Shaping a minibinder against Clostridium FliT

The target is the flagellar protein FliT from Clostridium: MNELRESLVKFNKLTLKIINNIKEGNIDSIDSLMDDRQEIINLIESIDYSKEEFIEICTELKIIENNNELEKMIKNKKEELRNEIGELKVTRKANSGYNHRNSNGLIFSKKI

The starting binder has 64 residues: MSSPSPADELYEKLMDIFWDIDEELAELLMEIMIAYGGSPPPRARRRLEYIRRRRRRYRARRRR

Predicted starting complex, target first:
Amino acid sequence: MNELRESLVKFNKLTLKIINNIKEGNIDSIDSLMDDRQEIINLIESIDYSKEEFIEICTELKIIENNNELEKMIKNKKEELRNEIGELKVTRKANSGYNHRNSNGLIFSKKI
Amino acid sequence: MSSPSPADELYEKLMDIFWDIDEELAELLMEIMIAYGGSPPPRARRRLEYIRRRRRRYRARRRR
């Protein structure tokens, strides 16, 4: 009966669910999963345990490895999305002309 | 004043990782919604602002 272990098990399951939903593009499902993950982080911060016990359970459950996988997936998706947006914006600006340019230094000069 | 133990250092690193991932995920959700012509849900925006505020406070404590 370990409240910390139960919380970390749920945290790990949520992490894996988020990974799957990113792969499937189920954005609406991720919102609620994030709420649940946030609630568990807050619970973990609110309960008493030794730091050694926390680390032992995280290692046993491979929580670090799974969170690293989630982080890599998020970063990869961000890069892919930004590259796609950047290519689309450059192509559309080239076709429709360019009236916007960085022409004033006043943006970098402040008078306050 | 005693030095932090290796367990204390690892614990703080793990908690920072959890917060960092939540911030990055909230950012990804907003970017996806914008890219596909939608608006991010108001909850997603509030969540991102909350995460960033908590991380600033956490980082300020860590610098001490």
């Amino acid at each position: 009966m370990n409240e910390l272990r139960e919380s970390l098990v749920k945290f790990n399951k949520l992490t894996l669910k988020i990974i799957n939903n990113i792969k499937e593009g189920n954005i609406d499902s991720i919102d609620s999963l994030m709420d649940d993950r946030q609630e568990i982080i807050n619970l973990i911060e609110s309960i008493d345990y030794s730091k050694e016990e926390f680390i032992e359970i995280c290692t046993e459950l491979k929580i670090i490895e799974n969170n690293n996988e989630l982080e890599k997936m998020i970063k990869n998706k961000k890069e892919e999305l930004r590259n796609e947006i950047g290519e689309l914006k450059v192509t559309r600006k080239a076709n429709s002309g360019y009236n916007h340019r960085n022409s004033n230094g006043l943006i970098f000069s402040k008078k306050i | 004043m005693s030095s932090p133990s290796p367990a204390d250092e690892l614990y703080e690193k793990l908690m920072d990782i959890f917060w960092d991932i939540d911030e990055e995920l909230a950012e990804l959700l907003m970017e996806i919604m914008i890219a596909y012509g939608g608006s991010p849900p108001p909850r997603a925006r509030r969540r991102l602002e909350y995460i960033r505020r908590r991380r600033r406070r956490y980082r300020a404590r860590r610098r001490r």

The site spans several target helices, where hydrophobic residues such as Phe11, Met34, Phe54 and Ile74 lie among charged and polar ones. The binder meets it with two helices, the first supplying most contacts. All structures and binding effects here are computed, not measured. Each design is compared with the best so far, the parent sequence, and substitutions are always in the binder.

What does Phe18 to Leu do? The ring, on the first helix, rests against target Phe11, Ile63 and Asn67. Predicted binding is weaker. Leucine reaches only Phe11, probably leaving space unfilled.

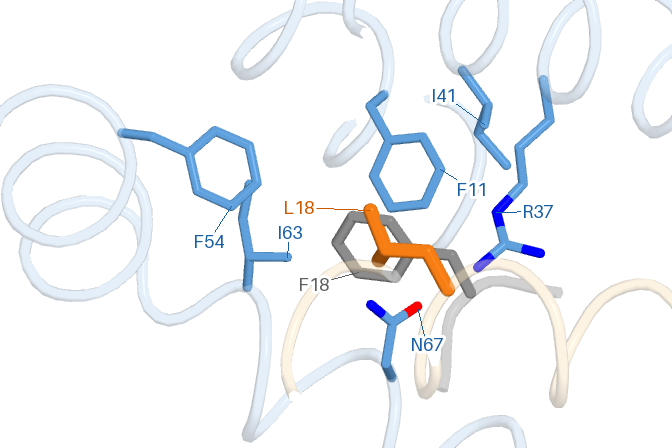
Phe18 to Leu near target Phe11, Ile63 and Asn67, with the old side chain gray, the new one orange and target residues blue. Only one of the repeated predictions is pictured each time, with dashes for its possible hydrogen bonds; the discussion ignores those that don't recur across predictions.

How about Ile21 to Tyr, where isoleucine touches target Asn67, Leu70 and Glu71? The design ranks worse. The model cannot place the tyrosine reliably, so crowding is only a possible explanation.

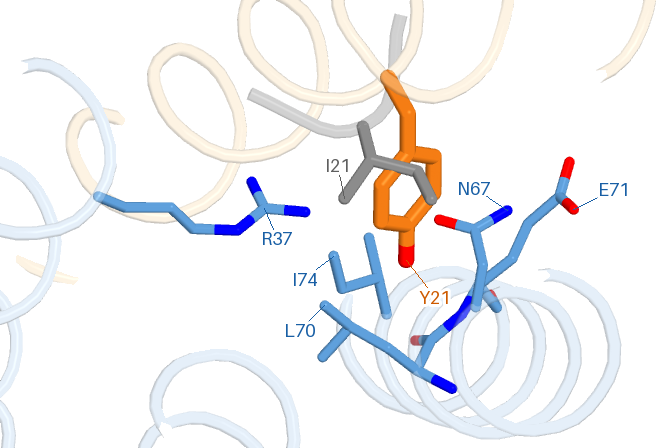
Ile21 to Tyr near target Asn67, Leu70 and Glu71.

What follows from Asp22 to Gln, given the aspartate's salt bridge with target Arg37? The substitution is predicted to improve binding and enters the parent sequence. Glutamine hydrogen-bonds to target Arg37, Gln38 and the Met34 backbone, and lies against Ile41. Its longer reach and ability to both donate and accept hydrogen bonds seem to outweigh the lost charge.

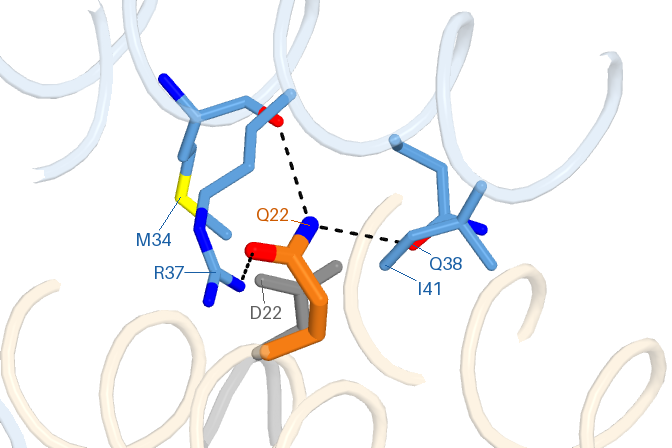
Asp22 to Gln near target Met34, Arg37, Gln38 and Ile41.

And Glu31 to Arg, at a residue paired with target Arg82? Predicted binding hardly changes, and the parent sequence stays. Two positive charges now sit close together, suggesting that the original salt bridge contributes little.

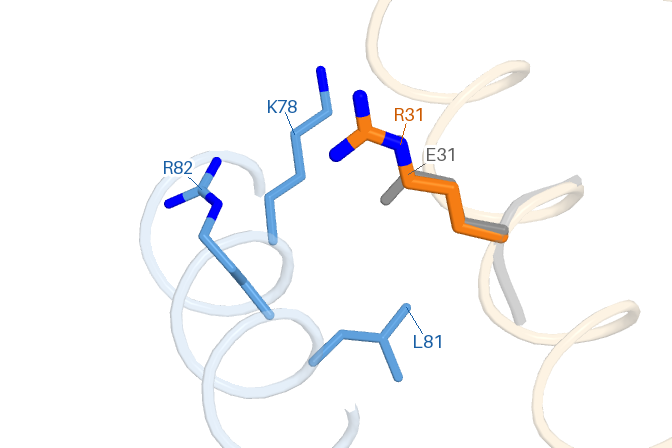
Glu31 to Arg near target Arg82.

What of Asp8 to Glu, Tyr11 to Phe, Ile17 to Met and Leu28 to Ile together? Asp8 pairs with target Lys51, and Tyr11 hydrogen-bonds to target Tyr49 while touching Lys51 and Phe54. Ile17 grazes target Asn67, and Leu28 meets target Ile74, Lys77 and Lys78. The design ranks about the same and is set aside. The salt bridge, hydrogen bond and Leu28's Ile74 contact disappear, while Met17 settles against Asn67. These may be minor or offsetting changes.

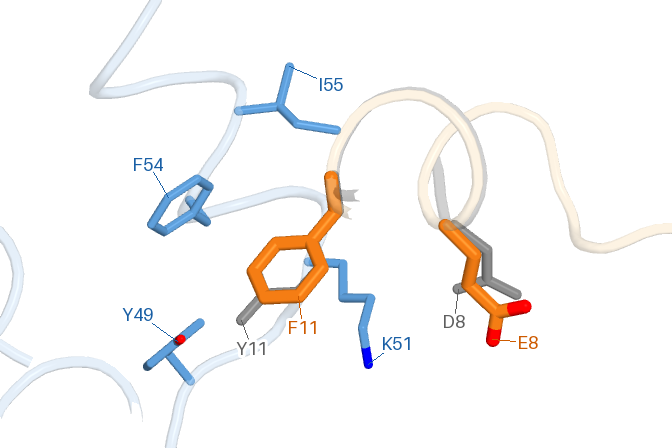
Tyr11 to Phe and Asp8 to Glu near target Tyr49, Lys51 and Phe54.

How does Phe18 to Leu fare alongside Gln22? Here the ring also touches target Ile41 and Phe54. The predicted effect is negative. Leucine again keeps only target Phe11, apparently too small to span the pocket.

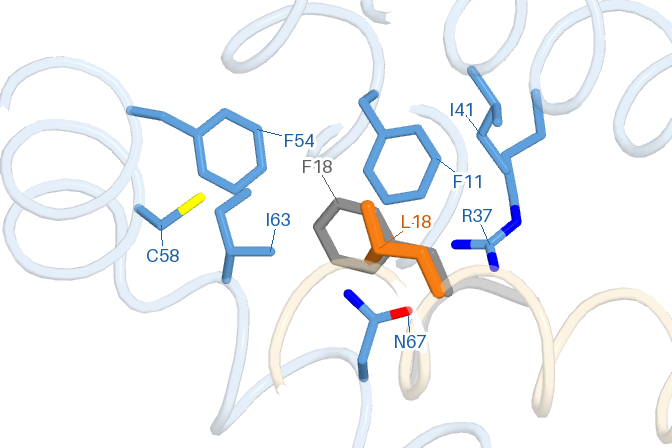
Phe18 to Leu near target Phe11, Ile41, Phe54 and Ile63.

What happens with Tyr11 to Ala, Ile21 to Ala, Glu24 to Gln and Tyr50 to Arg? Tyr11 holds target Tyr49, Ile21 lies along target Arg37, Asn67, Leu70 and Glu71, Glu24 pairs with target Lys75, and Tyr50 hydrogen-bonds to target Asn42. Predicted binding is essentially unchanged, so none is kept. Of those contacts only Glu71 remains, but binder Met15 and Trp19 regain target Glu45, perhaps compensating.

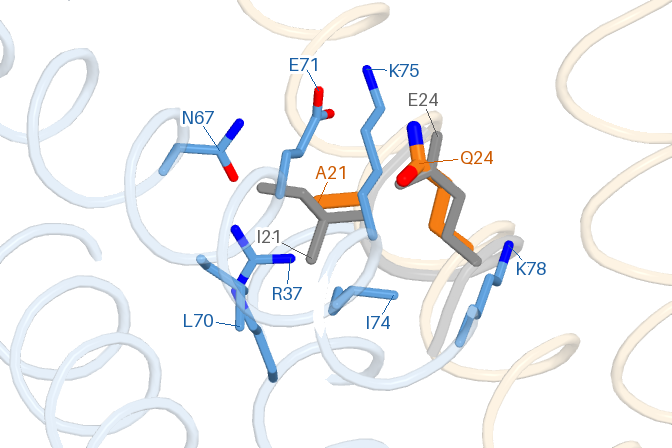
Ile21 to Ala and Glu24 to Gln near target Leu70, Glu71 and Lys75.

What comes of Tyr11 to Ala, Trp19 to Tyr, Glu31 to Leu and Ala35 to Arg? Tyr11 contacts target Tyr49, Lys51 and Phe54, Trp19 touches target Gln38 and Ile41, Glu31 pairs with target Arg82, and Ala35 meets target Ile85. This design is more likely to bind, by the model, and becomes the parent sequence.

Ala11 gives up Tyr49 but adds target Ile55, and Tyr19 hydrogen-bonds to target Glu45. Leu31 nestles against target Lys78, Leu81 and Arg82. Arg35 stretches over target Leu81, Ile85 and Leu88 to pair with Glu84. Wider coverage of that hydrophobic patch may help, though no single substitution can be credited.

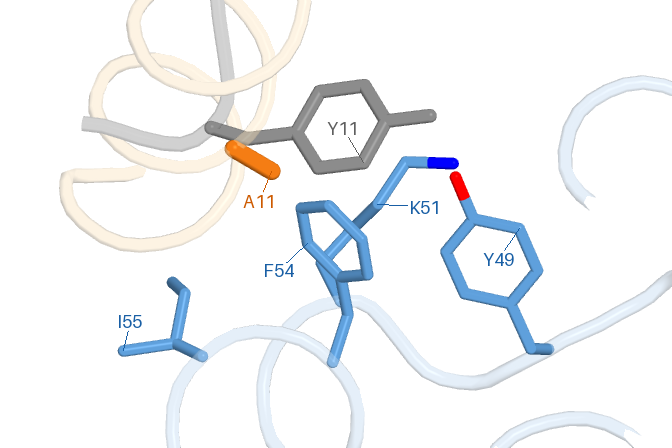
Tyr11 to Ala near target Tyr49, Lys51, Phe54 and Ile55.

What about Ile34 to Ala, where isoleucine leans on target Ile85? The predicted effect is neutral, and Ile34 stays. Alanine scarcely reaches Ile85, so this contact looks dispensable.

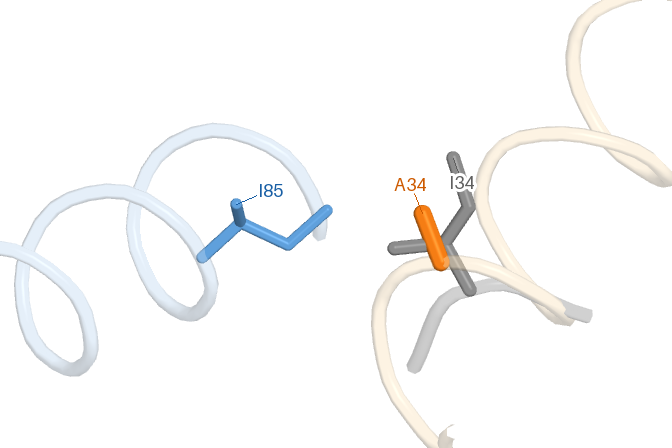
Ile34 to Ala near target Ile85.

How do Gln22 to Arg, Leu25 to Tyr, Ile34 to Leu and Arg61 to Ala combine? Gln22 holds its hydrogen-bond network, Leu25 sits among target Ile18, Met34 and Ile74, Ile34 touches target Ile85, and Arg61 pairs with target Glu45. The design ranks far worse. Arg22 trades its network for a salt bridge to target Asp35, and Tyr25 leaves Ile18 and Ile74 for target Ile30 and Asp31. Leu34 keeps its contact, while Ala61 has none. Disruption at 22 and 25 is a plausible cause, but neither is isolated.

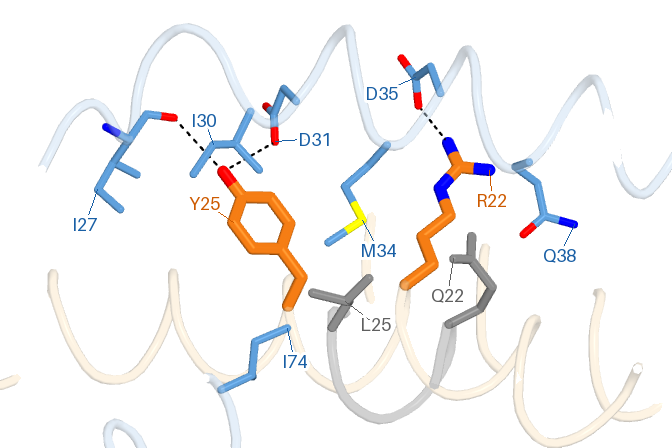
Leu25 to Tyr and Gln22 to Arg near target Asp31, Met34, Asp35 and Ile74.

What does Leu14 to Lys do amid target Phe54, Cys58 and Ile64? It is predicted to impair binding. Lysine loses those neighbours and touches target Lys51 instead, probably because a charge suits this hydrophobic pocket poorly.

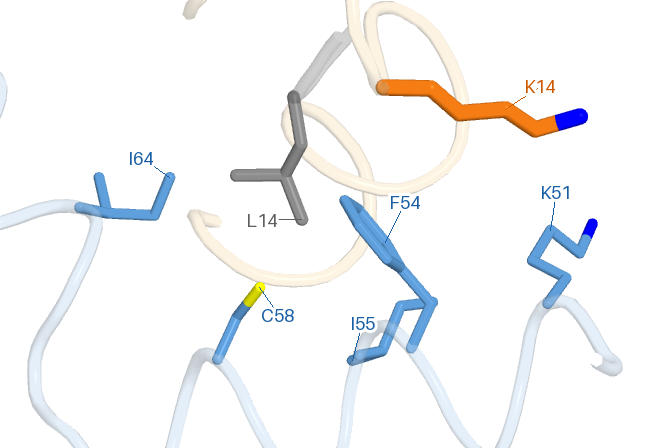
Leu14 to Lys near target Lys51, Phe54, Cys58 and Ile64.

And Arg55 to Tyr, at a second-helix position with no lasting target contact? Predicted binding is stronger, and the parent sequence takes up Tyr55. The tyrosine makes no lasting contact either, so the interface does not explain the gain.

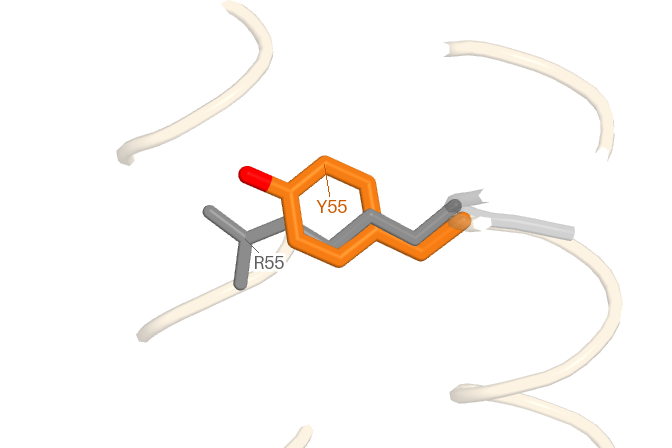
Arg55 to Tyr, with no target residue near enough to draw.

How does Leu28 to Met fare against target Ile74, Lys77 and Lys78? It ranks level with the parent sequence and is not kept. Methionine retains those neighbours and adds target Ile22 and Ile30, but the extra reach appears to bring little.

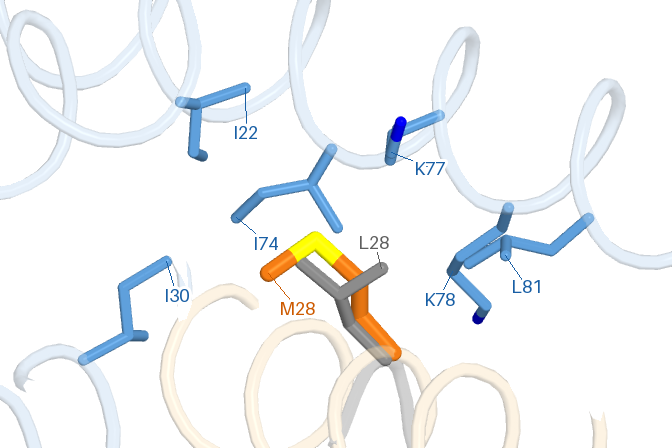
Leu28 to Met near target Ile22, Ile30, Ile74, Lys77 and Lys78.

What of Phe18 to Met, Glu24 to Gln, Arg35 to Lys and Ile51 to Val? Phe18 fills its pocket, Glu24 touches target Ile74 near Glu71, Arg35 covers the patch around target Ile85, and Ile51 brushes target Met34 and Gln38. Predicted binding is much weaker. Met18 loses target Ile63 and Asn67, Gln24 shifts to target Lys75, Lys35 loses target Leu88, and Val51 changes little. Given the leucine results, losing the ring is a likely contributor.

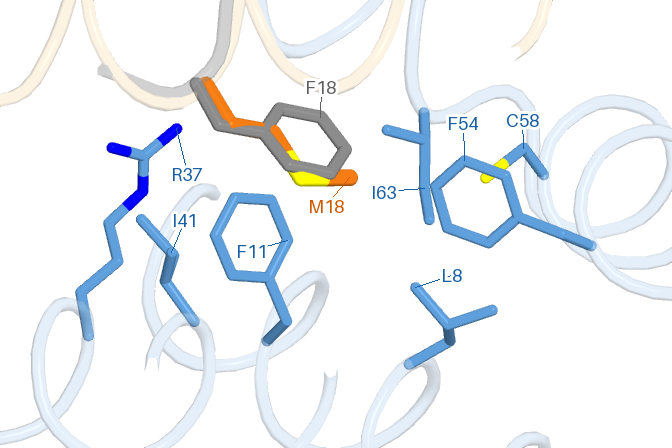
Phe18 to Met near target Phe11, Ile41, Phe54 and Ile63.

What does Ile51 to Leu do alone, at that light contact with target Met34 and Gln38? The design ranks worse. Leucine sits against Gln38 and binder Arg47 regains a salt bridge to target Asp31, so the contacts leave the decline unexplained.

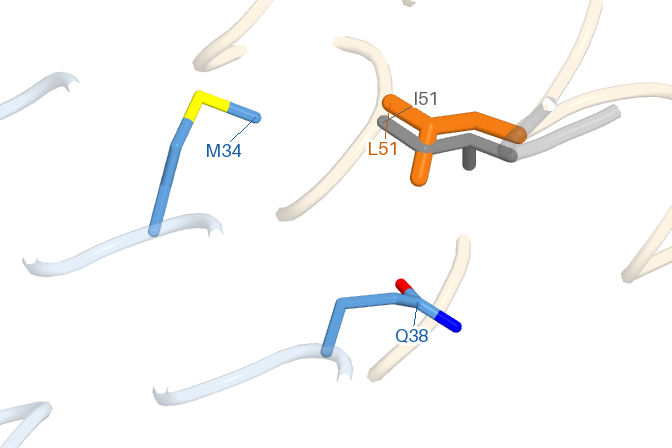
Ile51 to Leu near target Met34 and Gln38.

How about Arg54 to Glu, where arginine hydrogen-bonds to target Asn42 and pairs with Glu45? The predicted effect is negative. Both interactions vanish, and an acid is probably unwelcome near Glu45.

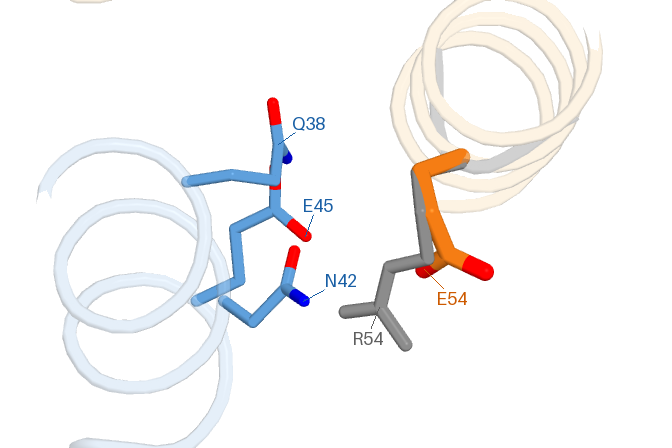
Arg54 to Glu near target Gln38, Asn42 and Glu45.

What does Phe18 to Leu do in the current parent sequence, where the ring spans target Phe11, Ile41, Phe54, Ile63 and Asn67? The design is far less likely to bind, by the model. Leucine once more keeps only Phe11, suggesting that improvements elsewhere cannot replace the ring.

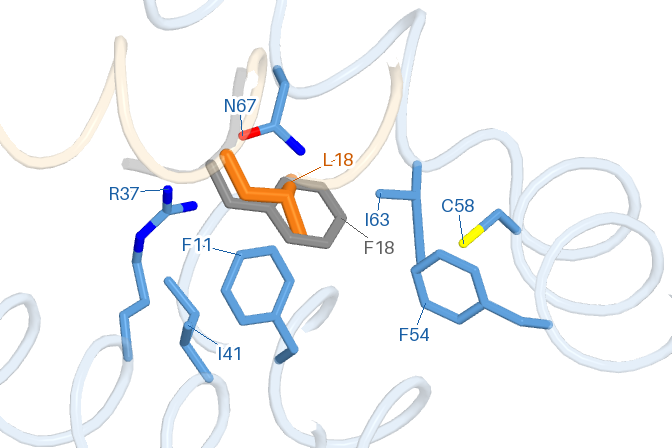
Phe18 to Leu near target Phe11, Ile41, Phe54, Ile63 and Asn67.

The best design carries Ala11, Tyr19, Gln22, Leu31, Arg35 and Tyr55. It ranks far better than the start, with a confidently predicted interface: MSSPSPADELAEKLMDIFYDIQEELAELLMLIMIRYGGSPPPRARRRLEYIRRRYRRYRARRRR

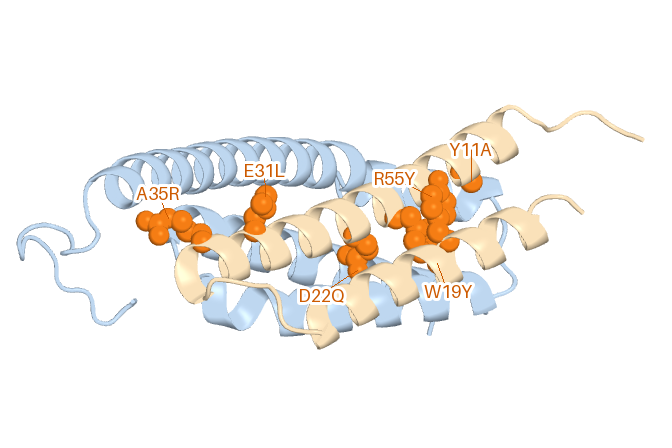
The final complex, with the target pale blue, the binder pale orange and side chains that differ from the start as orange spheres.

Against FliT, the predictions favor a hydrophobic face on the binder's first helix, with phenylalanine at 18 and leucine at 14. Beside it they favor glutamine at 22, hydrogen-bonding around target Arg37 and Gln38. On the second helix they prefer arginine at 54, facing target Asn42 and Glu45, and for unclear reasons isoleucine at 51 and tyrosine at 55. Leu25, Tyr19, Leu31 and Arg35 also carry the modelled interface, though their support comes only from combined substitutions. Positions 11, 28 and 34 look more tolerant. The predictions argue against leucine at 18, lysine at 14, tyrosine at 21 and an acid at 54, and against assuming that extra contacts always help.